# Designing a minibinder against the transcriptional repressor DicA

Target, DicA from Eubacteriales: MAIFDYDQIGKRIKKRRTELGYSQLDLYKLTGITNFYISKIENGHVDLTFKTLEKLCVALDVDFVYILTGKTLDVGLIDSLAEIQEYYLKSERNRRIIEKHLELIKMLIEEDEA

Starting binder: MSEEDYEALALVAAFLRHQIRAEVERTGINTEEIQRVLRALSEFIEAVQRGETPYSAAEIFRILRRAIEILRRLQQ

Folding the sequences together gives this model.
């Protein structure tokens, strides 16, 4: 059932690596994934595990949702908001901290829109 | 979120489900938490396939986050 386009996934990894000016060896040094295996990934010759994908995305400063789908969804922001919500709900102190920072952000947003 | 956003997230869910299933097969570890997450991933994927969007963004990301946490534990 897994119908993942590993050719396109590999192309997006390669594109991002080259945009950053990294060789495959540079990426090996950052991730511990051998440059031989990186070459196979970029050419769509192997399946990716989530662990390997996550390491590559961290090193390439790119969202794994984009690598998997080709779509930019602001998933990082939404995931960060969910994490903030969990922190917010743990205690009254956490709630007050978040609310104070949200008020500052709202003020900055209003200033930029004026 | 747009219908294209739901379709992209369904593809992510399918990837994570595939990875979890592979790790369960490899390790033999299949807790009730893992079974619940696999079911939630499948229900989301099937809803999107039917053209339905019964989930809020928060609900979708919570499911995906739990799936990622499971994978991180299984792949250690």
């Amino acid at each position: 059932m897994a119908i993942f386009d590993y050719d396109q996934i590999g192309k997006r990894i390669k594109k991002r690596r080259t945009e950053l000016g990294y060789s495959q060896l540079d990426l090996y040094k950052l991730t511990g994934i051998t440059n031989f295996y990186i070459s196979k990934i970029e050419n769509g010759h192997v399946d990716l595990t989530f662990k390997t994908l996550e390491k590559l995305c961290v090193a390439l400063d790119v969202d794994f949702v984009y690598i998997l789908t080709g779509k930019t969804l602001d998933v990082g922001l939404i995931d960060s908001l969910a994490e903030i919500q969990e922190y917010y709900l743990k205690s009254e102190r956490n709630r007050r901290i978040i609310e104070k920072h949200l008020e500052l952000i709202k003020m900055l947003i209003e200033e930029d829109e004026a | 979120m747009s219908e294209e956003d739901y379709e992209a997230l369904a593809l992510v869910a399918a990837f994570l489900r595939h990875q979890i299933r592979a790790e369960v097969e490899r390790t033999g570890i299949n807790t009730e938490e893992i079974q619940r997450v696999l079911r939630a991933l499948s229900e989301f994927i099937e809803a999107v396939q039917r053209g339905e969007t019964p989930y809020s963004a928060a609900e979708i990301f919570r499911i995906l986050r739990r799936a990622i946490e499971i994978l991180r534990r299984l792949q250690q």

All structures and outcomes here came from computation, and no affinity was measured.

## Round 1: A14D/F15Y

In the binder's first helix, A14 touched target F4, while F15 lay against target F4, F50, L53 and L68. Compared with the starting design, A14D/F15Y produced much tighter predicted binding and became the template.

D14 hydrogen-bonded to the backbone of target I3. Y15 kept the hydrophobic contacts, added target Y6, and hydrogen-bonded to the target backbone at L48, T49 and F50. Anchoring these loops probably helped, though neither change could be credited alone.

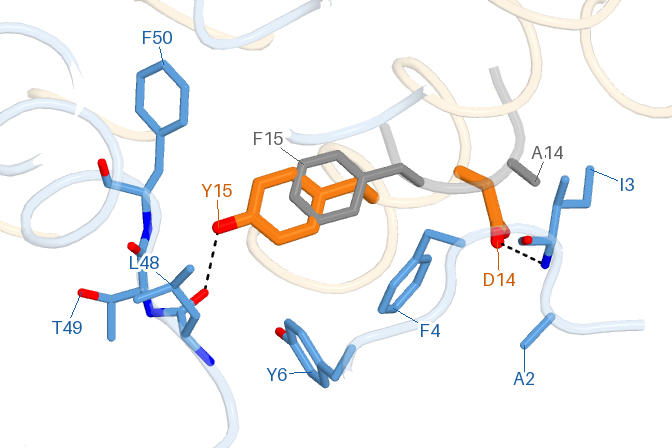
A14D/F15Y near target I3, F4 and L48–F50, with old side chains gray, new ones orange and target residues blue. In every panel, a dashed line is a polar contact in that particular model; the discussion ignores those that don't recur across predictions.

## Round 2: I68V

Binder I68, in the third helix, packed against target F50 and F64. With I68V, the binder was predicted to bind about equally well, and the template stayed. Valine reached only F50, suggesting that the F64 contact was dispensable.

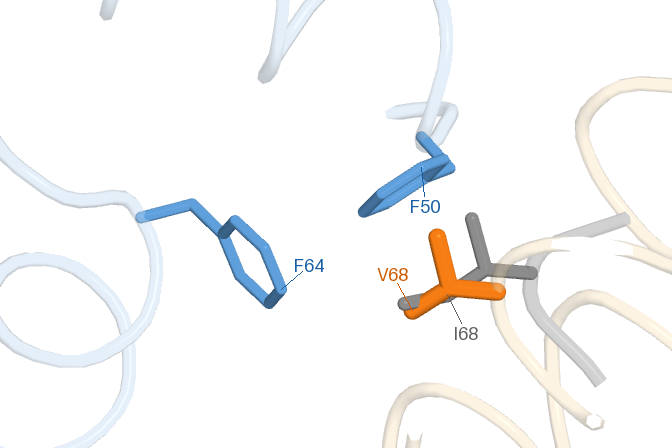
I68V beside target F50 and F64.

## Round 3: Q19R

First-helix Q19 hydrogen-bonded to target Y6, D47 and the backbone of L48 and F50, and touched T49. Adding Q19R was expected to make binding far weaker, so it was dropped. Arginine formed a salt bridge with D47, which apparently could not replace glutamine's network in this setting.

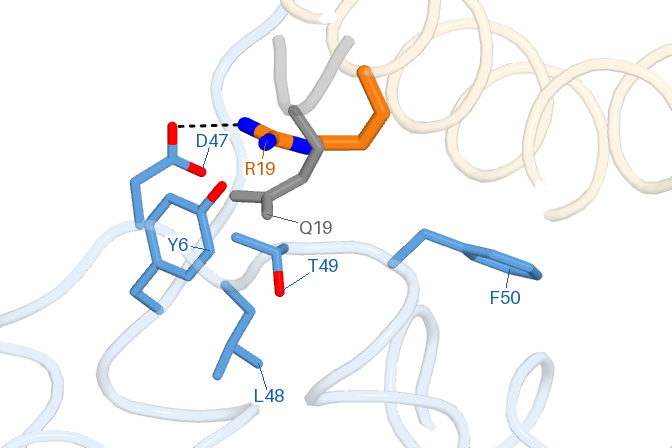
Q19R with target Y6 and D47–F50.

## Round 4: L16K/Q19E

Binder L16 rested on target F50, a helical turn from the hydrogen-bonding Q19. For predicted binding, L16K/Q19E was strongly detrimental. The variant had no reliable placement on the target. Lysine may have suited the aromatic surface poorly, and glutamate may have repelled target D47.

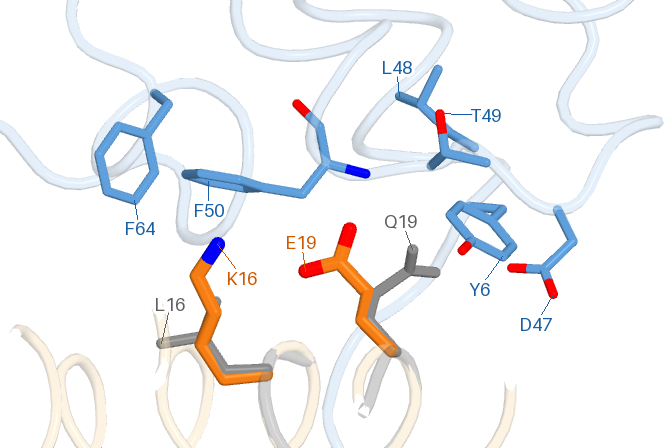
L16K/Q19E overlaid on the template's pose, near target D47 and F50.

## Round 5: H18R/Q49W

Binder H18 touched target F4 and hydrogen-bonded to D47, while second-helix Q49 only grazed target I3. Against the template, H18R/Q49W gave much looser modelled binding.

W49 packed against target M1, but R18 found no stable partner, and binder residues 11 and 14 lost target I3. Histidine's compact ring may have fitted better, although the tryptophan could also have disturbed the target's N-terminus.

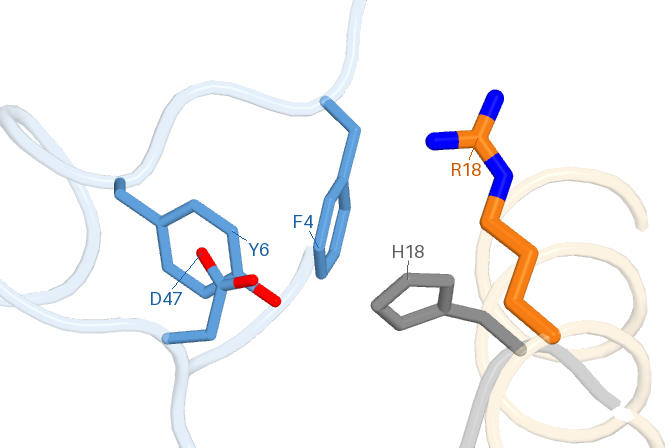
H18R near target F4, Y6 and D47.

## Round 6: A8V/A10E

In the first helix, A8 sat against target T69 and K71, and A10 brushed target I3. With A8V/A10E, the binder was predicted to bind far worse.

V8 also reached target L73, while E10 made no lasting contact. Binder L11 lost target F4, V12 lost target L68, and D14 lost its backbone hydrogen bond. Extra bulk may have shifted the helix.

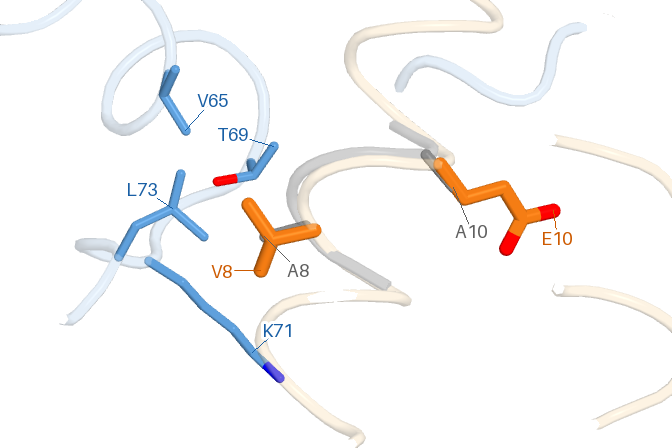
A8V/A10E with target V65, T69, K71 and L73.

## Round 7: Q75M

Near the binder's C-terminus, Q75 hydrogen-bonded to the backbone of target F50 and K51. Adding Q75M was expected to weaken binding greatly.

Methionine packed against both residues without those bonds, and binder H18 and Q19 lost their hydrogen bonds to target D47. Exposed backbone at the start of a target helix probably needed a polar partner.

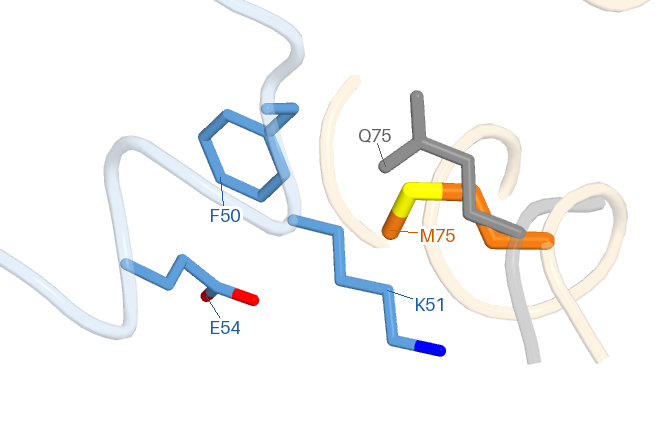
Q75M near target F50, K51 and E54, with the template laid onto the variant's pose.

## Round 8: D14H/Y15D

Binder D14 held the backbone of target I3, and Y15 joined hydrophobic packing around target F4 and F50 to backbone hydrogen bonds. In the prediction, D14H/Y15D was highly detrimental to binding, and no dependable complex emerged. Replacing a large ring with a short charged group among hydrophobic residues was a plausible cause, though D14H may have contributed.

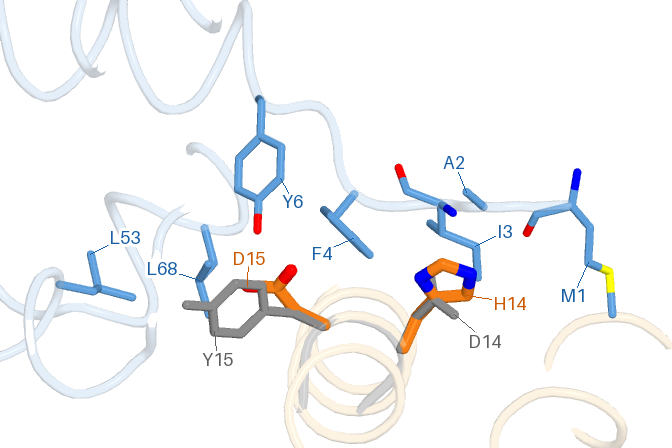
D14H/Y15D overlaid on the template's pose, near target I3, F4, Y6, L53 and L68.

## Round 9: L11I

First-helix L11 packed against target I3, F4 and T69. Relative to the template, L11I produced tighter predicted binding and was carried forward. Isoleucine touched the same residues, so the contacts did not explain the gain. Its branching may simply have fitted better.

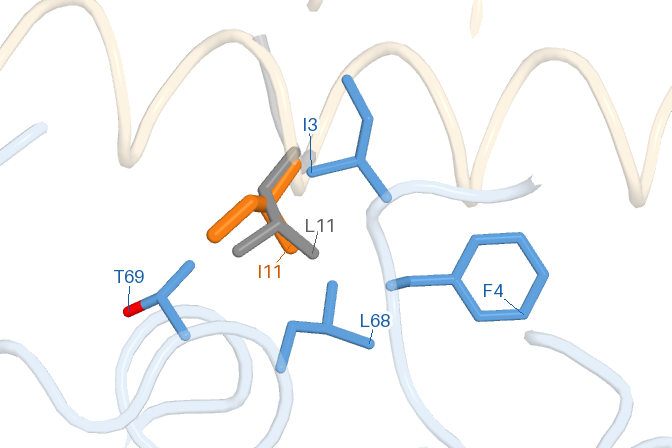
L11I among target I3, F4, L68 and T69.

## Round 10: I68V/Q75E

Binder I68 touched target F50, and Q75 bonded to the backbone of target F50 and K51. With I68V/Q75E, the binder was predicted to bind about as well as before, leaving the template unchanged.

V68 retained F50, while E75 kept the backbone bonds and packed against both residues. Unlike methionine, glutamate could accept hydrogen bonds, which probably explained its tolerance.

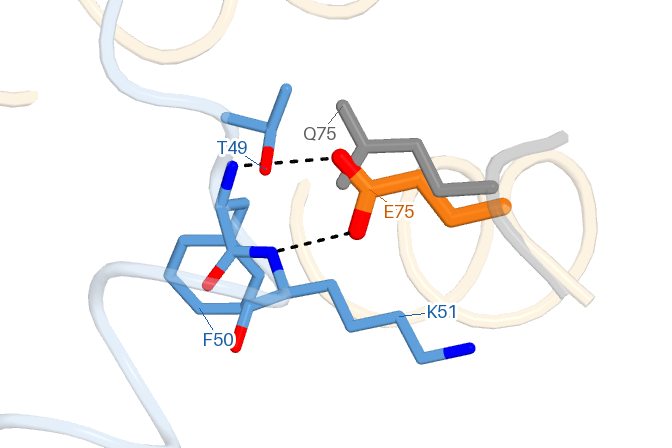
Q75E beside target T49, F50 and K51.

## Round 11: Q19R

In the template now carrying I11, Q19 still bonded to target Y6, D47 and the nearby backbone. Adding Q19R was expected to make binding much weaker. This time the binder could not be placed with confidence, again suggesting that arginine alone could not stand in for glutamine.

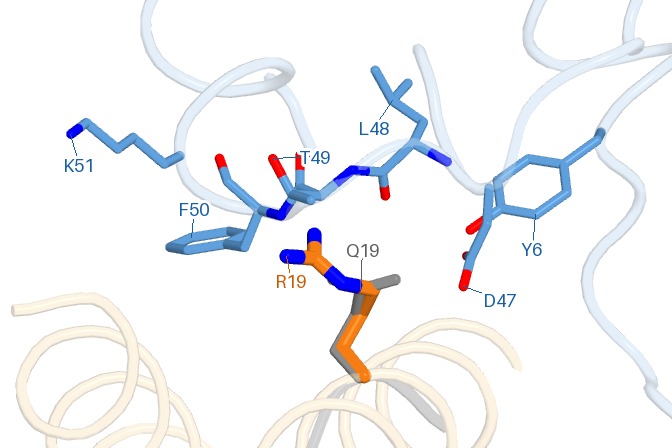
Q19R overlaid on the template's pose, near target Y6 and D47–K51.

## Round 12: D14V/Q19T

Binder D14 bonded to the backbone of target I3 and F4, and Q19 to the region around target D47. For modelled binding, D14V/Q19T was severely detrimental, leaving no trustworthy pose. Valine's side chain could not hydrogen-bond, and threonine was probably too short to reach glutamine's partners.

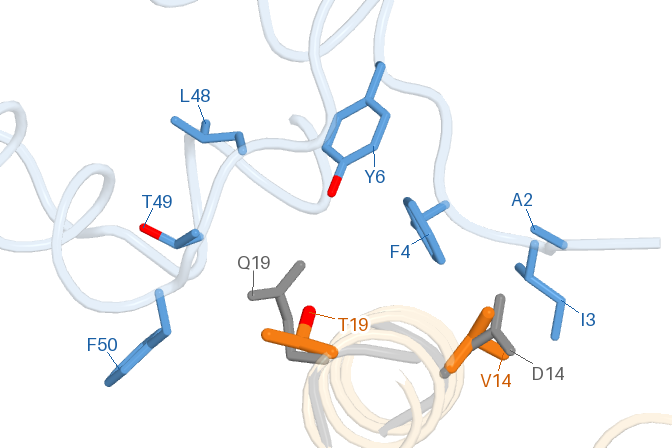
D14V/Q19T overlaid on the template's pose, near target I3, F4, Y6 and L48–F50.

## Round 13: L9Y/Q19R

First-helix L9 lay against target L73, while Q19 maintained its polar network. Compared with the template, L9Y/Q19R produced far looser predicted binding and an uncertain placement. Since Q19R alone had done likewise, little could be learned about tyrosine at position 9.

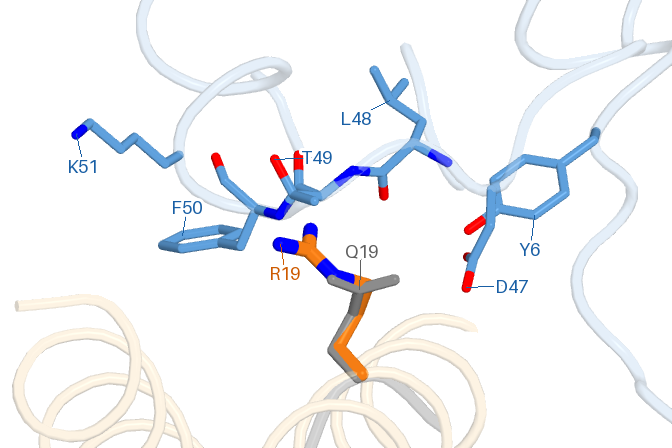
Q19R overlaid on the template's pose, with target Y6 and D47–K51.

## Round 14: Q19R/Q75E

Binder Q19 and Q75, from different helices, both bonded to the target backbone around F50. With Q19R/Q75E, the binder was predicted to bind better, and this became the template.

R19 formed a salt bridge with target D47 and touched T49. E75 kept the backbone bonds and packed against target T49 and F50. Binder R72 gained contact with F50 as L16 lost it.

Q19R alone had fared badly on the same template, so its value depended on E75. The glutamate may have balanced arginine's charge while securing the neighboring backbone.

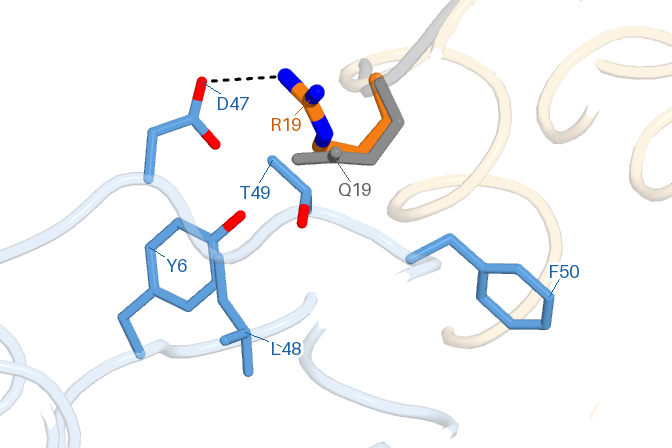
Q19R with target Y6, D47, L48, T49 and F50.

## Round 15: F61N

Third-helix F61 packed against target V75 and I78. Adding F61N was expected to leave binding about the same, and it was not kept. Asparagine touched only I78, suggesting that an aromatic ring was not essential here.

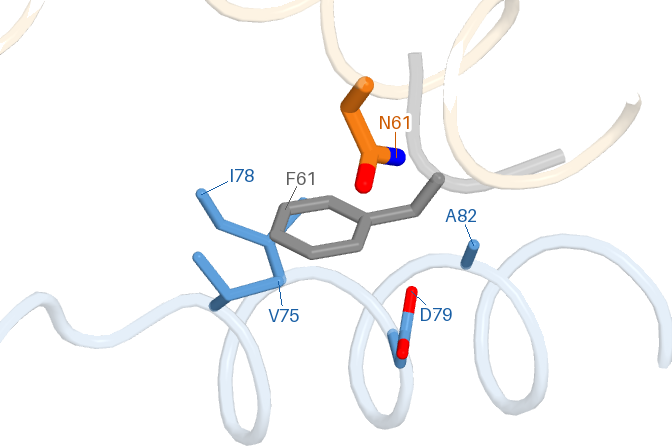
F61N near target V75, I78, D79 and A82.

## Round 16: D5R

Binder D5, early in the first helix, touched target L73. As far as predicted binding went, D5R was roughly neutral, and the template stood. Arginine kept the same contact, so charge seemed to matter little here.

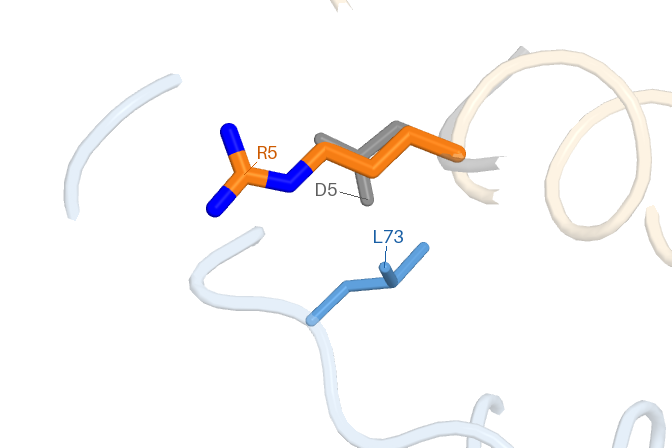
D5R beside target L73.

## The final design and what the predictions favor

The best design came from round 14 and carried L11I/A14D/F15Y/Q19R/Q75E. Its modelled interface was confident, and its predicted binding far exceeded that of the starting design.

Final binder: MSEEDYEALAIVADYLRHRIRAEVERTGINTEEIQRVLRALSEFIEAVQRGETPYSAAEIFRILRRAIEILRRLEQ

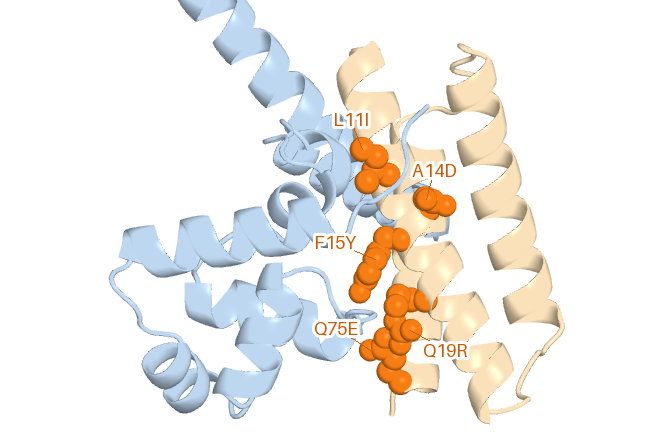
The final complex, with the target pale blue, the binder pale orange and side chains that differ from the start as orange spheres.

The predictions favored a hydrophobic first-helix face against target I3, F4, F50, L53, L68 and T69, with isoleucine at binder position 11 and tyrosine at 15, alongside D14. Around target D47–K51, they favored polar partners: H18, a hydrogen-bond acceptor at 75, and either glutamine at 19 or, better, R19 together with E75. Binder positions 5, 61 and 68 tolerated the substitutions tried.

The clearest things to avoid were R19 without E75, and methionine at 75. Paired changes also argued, less directly, against charge at 15 or 16, glutamate or threonine at 19, replacing D14 or H18, and added bulk at 8 and 10.